# Stepwise changes to a minibinder for a C4-type zinc ribbon protein

The target is a C4-type zinc ribbon domain-containing protein from Verrucomicrobiota.

Target sequence: MLSAQPTLLRVPSTSPEHQAVVAGLREQVPNPILAHYLRLVEQGRKGVAPVRHGVCTACHMRVPASMTGSLMKQDDLTLCENCGCYLFLPAEEMQAMLPKKPVAAAVGRKTRRTSEAAAV

Starting binder sequence: SMLRRIMRILEQLVALLFGGSLRPEDRRRLREAMEEVRRRGLSPEEAERAMVRLLRRIAEEESGEEQAGLLFIIQLFKMAVKNAIERERRRASQ

Here is the predicted structure of the unmutated complex.
Amino acid sequence: MLSAQPTLLRVPSTSPEHQAVVAGLREQVPNPILAHYLRLVEQGRKGVAPVRHGVCTACHMRVPASMTGSLMKQDDLTLCENCGCYLFLPAEEMQAMLPKKPVAAAVGRKTRRTSEAAAV
Amino acid sequence: SMLRRIMRILEQLVALLFGGSLRPEDRRRLREAMEEVRRRGLSPEEAERAMVRLLRRIAEEESGEEQAGLLFIIQLFKMAVKNAIERERRRASQ
């Protein structure tokens, strides 16, 4: 059970820590996006989920192909038409959707031996 | 104080999405970046860009739900920083 729950639902919506964080963010992020996320989490649902194999991993319904453009743009927010969670396309799935870009670069990034010393 | 507010916003977003479950290495990288931003005295806009850049790099190294959560944090963080800067400008014009 615990391994099946997403990391994003590990903080109970009733906990004092969660409530303090929400209170602090309300004045900083005063838009419908945070309110929608919180509504889902308070109902015990996932507010954010990756897409895998064309499927929303929160509700397990197929994501319409018409949403592919929005999902490929990482600066847009996309809602699942069935469950309402915010959807994001993982790098692995984005590569699978590209018609001719197999990618050496993705393999290189997964080899995480030592490049951290150069990061800033 | 704007820099401190921006960094607290990011800390709160990480707490909202991850609680304490963010990998220790990723927490360390974020903390060290925040210290560097403060040490260099970056503008709020420069600080936002620097932290977004790091969050994207961390997201690229993660997968699944962790990656999705970090990408969502990036969007919320950008909105919150924009709102904080705009609110400060309105206060200063009063």
């Amino acid at each position: 059970m615990l391994s099946a729950q997403p990391t994003l639902l590990r903080v109970p919506s009733t906990s004092p820590e969660h409530q303090a964080v929400v209170a602090g963010l309300r004045e900083q992020v005063p838009n419908p996006i945070l309110a929608h996320y919180l509504r889902l989490v308070e109902q015990g649902r996932k507010g954010v989920a990756p897409v895998r194999h064309g499927v929303c991993t929160a509700c397990h319904m197929r994501v319409p192909a018409s949403m592919t453009g929005s999902l490929m743009k990482q600066d847009d927010l996309t809602l699942c038409e069935n469950c309402g969670c915010y959807l994001f396309l993982p790098a692995e799935e984005m590569q699978a959707m590209l018609p001719k870009k197999p990618v050496a670069a993705a393999v290189g990034r997964k080899t995480r031996r030592t490049s951290e010393a150069a990061a800033v | 104080s704007m820099l401190r507010r921006i960094m607290r916003i990011l800390e709160q977003l990480v707490a909202l999405l991850f609680g304490g479950s963010l990998r220790p290495e990723d927490r360390r990288r974020l903390r060290e970046a925040m210290e560097e931003v403060r040490r260099r005295g970056l503008s709020p806009e420069e600080a936002e860009r620097a932290m977004v850049r790091l969050l994207r790099r961390i997201a690229e190294e993660e997968s699944g739900e962790e990656q999705a959560g970090l990408l969502f944090i990036i969007q919320l963080f950008k909105m919150a920083v924009k709102n904080a800067i705009e609110r400060e400008r309105r206060r200063a014009s009063q």

Every structure and binding effect described here is a computational prediction, not a measurement.

Step 1. The binder takes tryptophan in place of Leu16 and histidine in place of Gln75, and predicted binding is much weaker. Leu16, on helix 1, lies against the target's Val21, Leu25 and Tyr37; tryptophan also reaches His18, Val22 and Leu34. On helix 4, histidine loses glutamine's hydrogen bond to the backbone of target Gln74. Either change could be responsible, but touching more residues is no guarantee of a better fit.

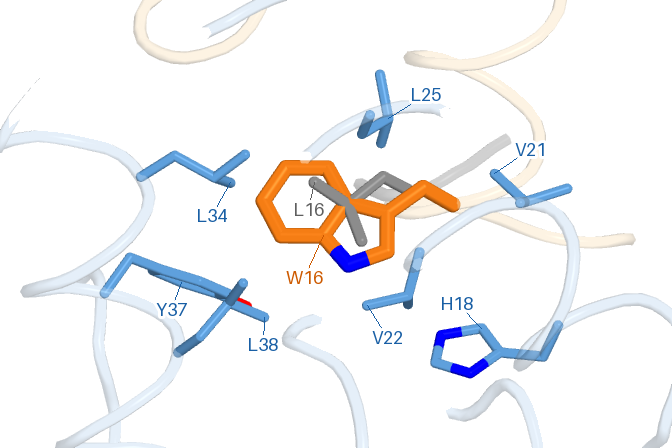
Tryptophan in place of Leu16 near target Val21, Leu25, Leu34 and Tyr37, with the old side chain gray, the new one orange and target residues blue. Dashes in these pictures mark polar contacts in a single prediction; the text goes by what most predictions agree on, which may be fewer bonds.

Step 2. Phenylalanine in place of Leu17, alanine in place of Ser21 and lysine in place of Phe72 are together expected to hurt badly. The variant cannot be placed on the target with confidence. In the baseline, Leu17 meets target Leu8, Ser21 only grazes Thr7, and Phe72 sits among Ile33, Tyr37, Val48, Leu77, Tyr86 and Phe88. Putting a charge into that hydrophobic pocket is the likeliest cause, though it is not tested alone.

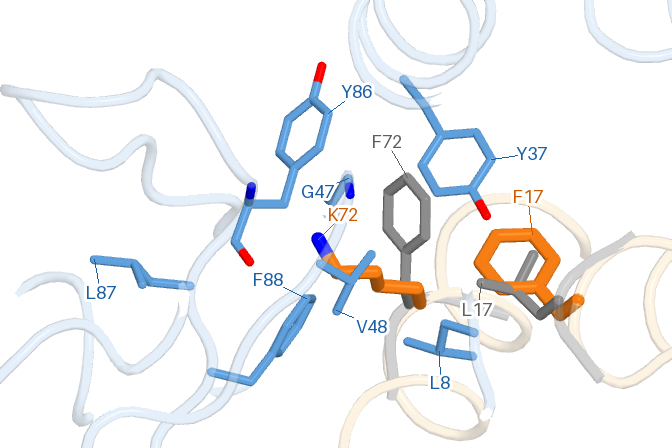
Lysine in place of Phe72 and phenylalanine in place of Leu17, overlaid on the baseline pose near target Leu8, Tyr37, Val48, Tyr86 and Phe88.

Step 3. With tyrosine in place of Leu16 and glycine in place of Ser21, predicted binding is far weaker. Tyrosine touches target His18 and Val21 but gives up Leu25 and Tyr37, while the loop glycine stays peripheral. Taken with step 1, this suggests that the patch accommodates leucine better than a bulky ring.

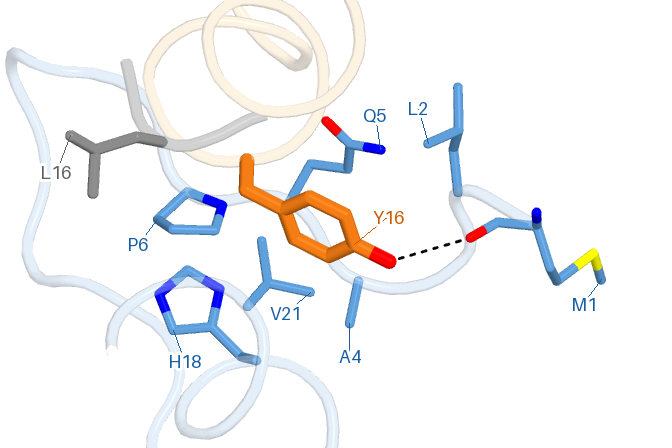
Tyrosine in place of Leu16, with target His18 and Val21.

Step 4. Valine in place of Leu13, serine in place of Glu25 and phenylalanine in place of Leu76 are expected to hurt severely. No reliable binding arrangement emerges. In the baseline, Leu13 rests on target Leu25, Leu76 brushes Val29 and Ile33, and the binder's Glu25 has no regular partner. Shortening one leucine while enlarging the other may spoil the fit along this hydrophobic stretch.

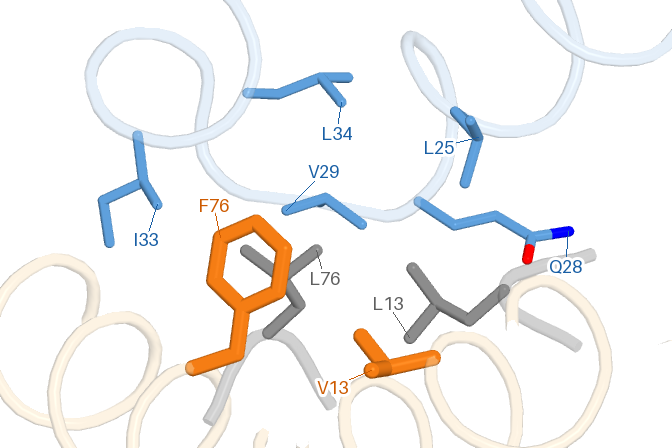
Phenylalanine in place of Leu76 and valine in place of Leu13, near target Leu25, Val29 and Ile33.

Step 5. Given lysine in place of Arg5 and glutamate in place of Arg31, the binder shows stronger predicted binding. Lysine loses arginine's hydrogen bond to target Gln28, and position 31, on helix 2, makes no lasting contact in either form. The gains lie elsewhere: binder Arg56 hydrogen-bonds to target Gln74, binder Lys78 forms a salt bridge with Asp75, and binder Gln75 reaches Phe88. The changed residues' own contacts do not explain the result. Both changes enter the baseline.

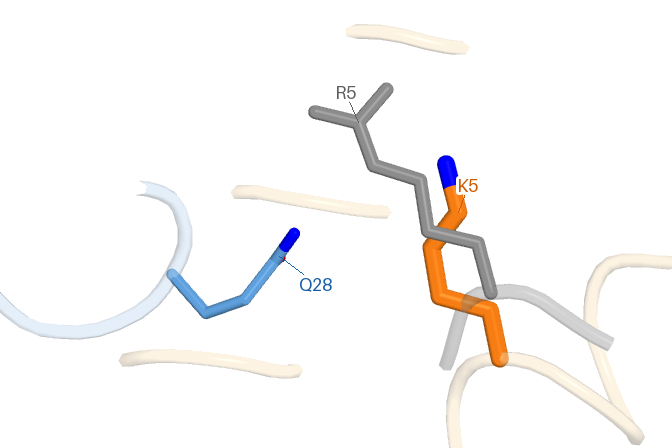
Lysine in place of Arg5, beside target Gln28.

Step 6. Valine in place of Leu17, glutamate in place of Pro24 and arginine in place of Gln75 leave predicted binding about the same. Position 17 gains a backbone hydrogen bond with target Leu9, and position 24 stays off the interface. Arginine bonds to the backbone of target Asp75 instead of Gln74, keeping Leu77 but losing Phe88. These exchanges bring no net benefit, and none is kept.

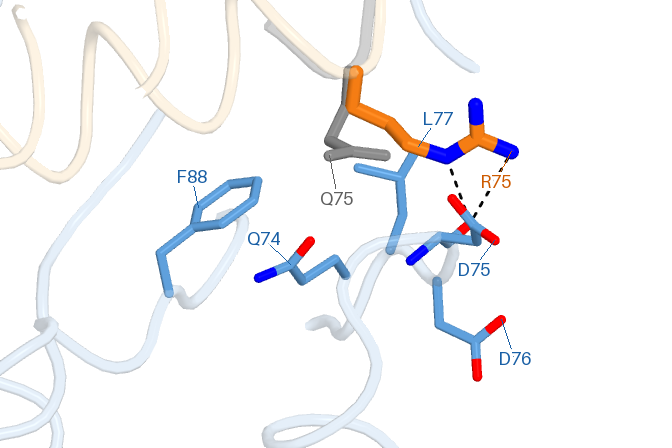
Arginine in place of Gln75, among target Gln74, Asp75, Leu77 and Phe88.

Step 7. Predicted binding is essentially unchanged by glutamate in place of Pro24 and glycine in place of Ala33. Both positions belong to the binder's helix 2, and neither engages the target before or after, which probably explains the indifference. The baseline stands.

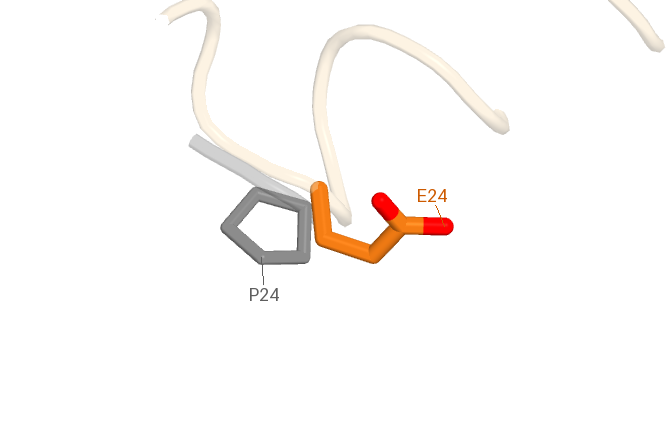
Glutamate in place of Pro24, with no target residue close enough to draw.

Step 8. Valine in place of Leu17, valine in place of Arg27 and alanine in place of Gln67 are expected to help. Like leucine, Val17 only skims target Thr7, Leu8 and Tyr37. Position 27 remains out of contact, and alanine still rests on target Pro90, so a small side chain seems sufficient there. Binder Glu65 gains contact with target Pro50 and Leu76 with Val29, while Phe72 loses Ile33. The interface may settle more favorably, but no single change can be credited. All three join the baseline.

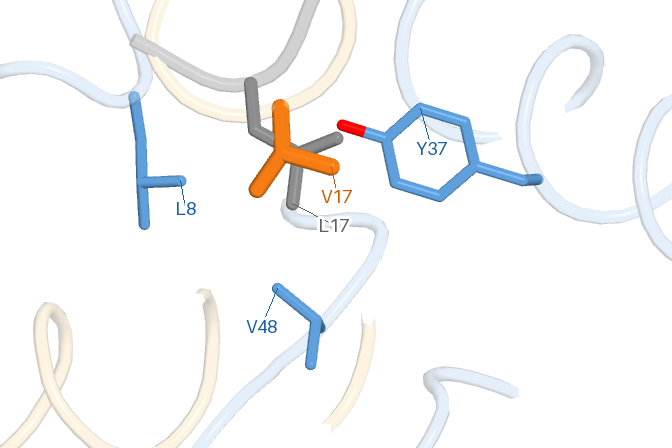
Valine in place of Leu17, near target Leu8, Tyr37 and Val48.

Step 9. Predicted binding is weaker with valine in place of Gln12 and methionine in place of Glu65. Valine keeps target Leu25 but loses Gly24. Methionine lies against Val48 and Pro50, yet cannot form glutamate's salt bridge with target Lys46. The binder shifts, and its Ile9, Leu13 and Ala15 lose their hold on the target helix. Both the shorter side chain and the missing charge are plausible causes.

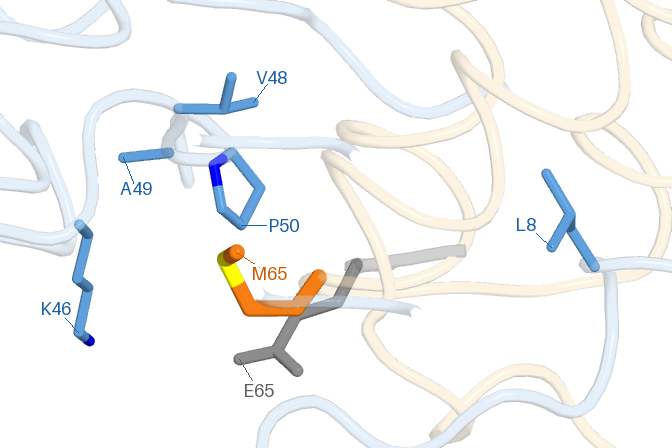
Methionine in place of Glu65, near target Lys46, Val48 and Pro50.

Step 10. Glutamine in place of Leu16, arginine in place of Glu66 and valine in place of Leu71 make predicted binding much weaker. The model finds no trustworthy placement. In the baseline, Leu16 covers target Leu25, Leu34 and Tyr37, Glu66 touches Gln5, and Leu71 leans on Phe88. A polar amide on the first patch and a shorter side chain against Phe88 could each erode hydrophobic packing.

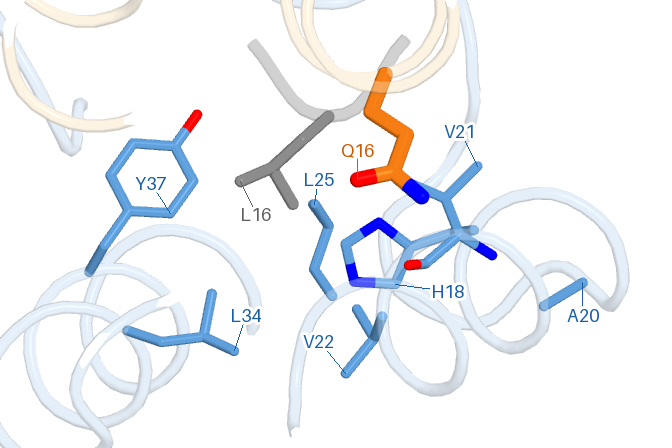
Glutamine in place of Leu16, overlaid on the baseline pose near target Leu25, Leu34 and Tyr37.

Step 11. Leucine in place of Gln12, with alanine in place of Val27, makes little difference to predicted binding. Leucine preserves the contacts with target Gly24 and Leu25 and adds Val21, although binder Phe18 comes away from Thr7 and Leu8. Position 27 still has no partner. Position 12 apparently need not be polar, but the baseline is retained.

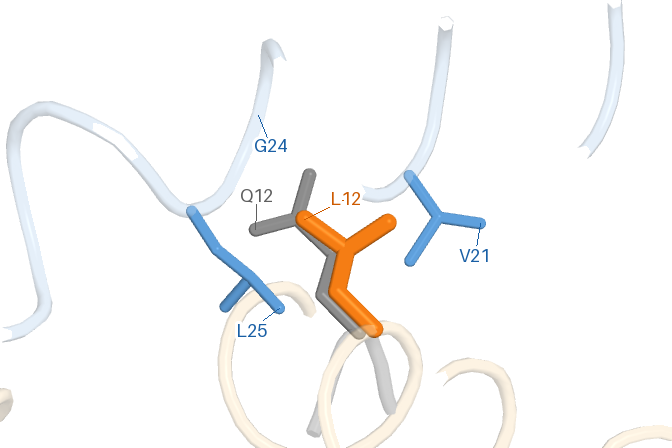
Leucine in place of Gln12, against target Val21, Gly24 and Leu25.

Step 12. Isoleucine in place of Val17, lysine in place of Ser63 and arginine in place of Glu66 are expected neither to help nor to hurt. The longer isoleucine reaches target Tyr37 and the loop lysine settles against Glu92, while arginine loses Gln5. Gains and losses may cancel, and nothing carries forward. Since Arg66 is tolerated here, it is an unlikely sole cause of the loss in step 10.

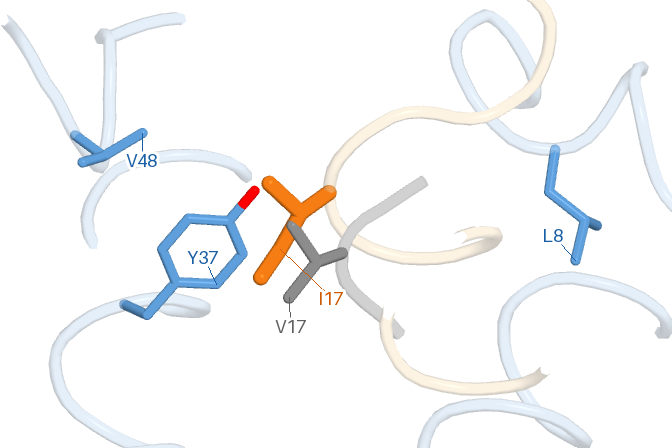
Isoleucine in place of Val17, near target Leu8, Tyr37 and Val48.

Step 13. The binder receives valine in place of Gln12, arginine in place of Ser63 and histidine in place of Glu66, and predicted binding weakens. Valine touches target Val21 and Leu25 but again misses Gly24; arginine meets Glu92, and histidine leaves Gln5. The binder shifts as it does in step 9, with its Arg8 and Glu11 moving onto the target's N-terminal loop. Val12 is common to both steps and thus the main suspect, perhaps because it is short and branches next to the helix backbone.

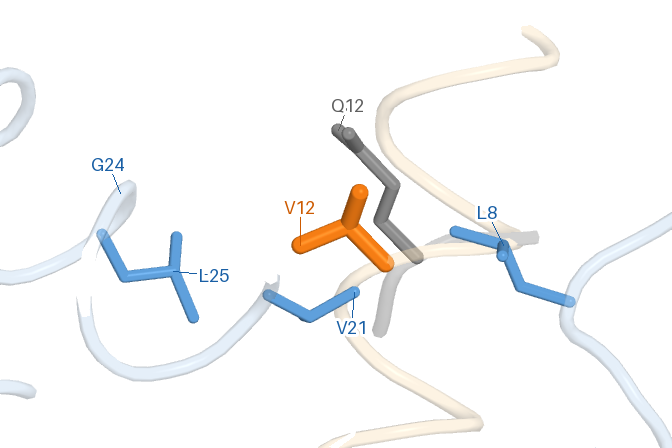
Valine in place of Gln12, near target Val21, Gly24 and Leu25.

Step 14. With arginine in place of Glu25 and alanine in place of Gln75, predicted binding holds roughly steady. Binder position 25 remains away from the target. Alanine gives up the hydrogen bond to target Gln74 and the packing against Asp75 and Phe88, leaving only a light touch on Leu77. Glutamine's contacts therefore seem dispensable, though the baseline keeps it.

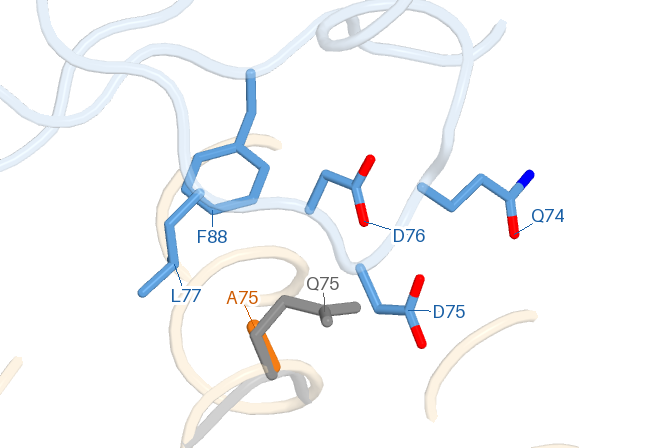
Alanine in place of Gln75, near target Gln74, Asp75, Leu77 and Phe88.

Step 15. Methionine in place of Leu13, phenylalanine in place of Gly19 and asparagine in place of Gln75 are expected to hurt. Methionine extends from target Leu25 to Val29, and the loop phenylalanine reaches Ser13 and His18. Asparagine keeps the bond to target Gln74 but loses Asp75 and Phe88. The binder moves, separating its Gln12 from target Gly24 and its Phe18 from Thr7 and Leu8. Because alanine is tolerated at position 75, the changes at 13 and 19 may matter more than those lost glutamine contacts.

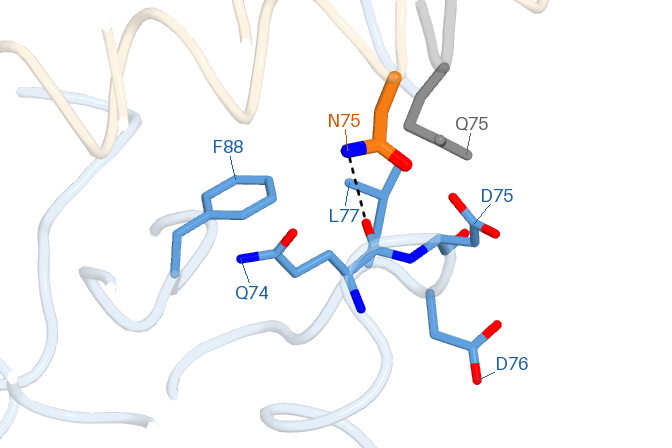
Asparagine in place of Gln75, near target Gln74, Asp75, Leu77 and Phe88.

Step 16. Lysine in place of Glu66, isoleucine in place of Leu71 and phenylalanine in place of Gln75 give weaker predicted binding. Lysine loses target Gln5, isoleucine still meets Phe88, and phenylalanine lies against Asp76 and Leu77 without the hydrogen bond. The binder again slips out of position. A rigid ring may suit this acidic loop poorly, as histidine may in step 1, but isoleucine's different branching could also contribute.

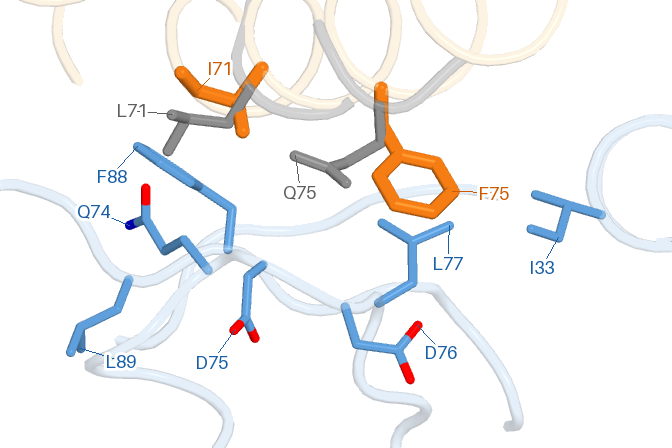
Phenylalanine in place of Gln75 and isoleucine in place of Leu71, near target Asp76, Leu77 and Phe88.

The best design overall is the baseline from step 8, carrying Lys5, Val17, Val27, Glu31 and Ala67. Its interface is modelled with confidence, and its predicted binding is stronger than that of the starting binder.

Final binder sequence: SMLRKIMRILEQLVALVFGGSLRPEDVRRLEEAMEEVRRRGLSPEEAERAMVRLLRRIAEEESGEEAAGLLFIIQLFKMAVKNAIERERRRASQ

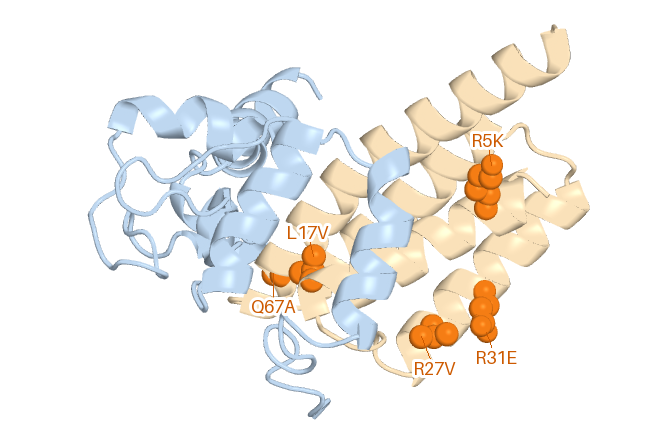
The final complex, with the target pale blue, the binder pale orange and side chains that differ from the start as orange spheres.

For this target, the predictions favor a hydrophobic interface carried by binder helices 1 and 4, although every inference rests on combined changes. Helix 1 does best with Leu13 on target Leu25 and with Leu16 on Leu25, Leu34 and Tyr37. Position 12 accepts glutamine or leucine, both of which reach target Gly24, and position 17 accepts an aliphatic side chain. On helix 4, the favored residues are Phe72 in the pocket around target Tyr37, Val48, Leu77, Tyr86 and Phe88, Leu71 against Phe88, Leu76 against Val29, and Glu65 opposite Lys46. Alanine suffices at position 67, position 75 tolerates glutamine, arginine or alanine, and the sites tried on helix 2 make no steady contact.

The predictions argue against an aromatic or polar residue at binder position 16, a charge at 72, valine at 12 and, more tentatively, a ring at 75 or any replacement of the leucines at 13, 71 and 76. They favor keeping both helices seated over adding contacts that shift the binder.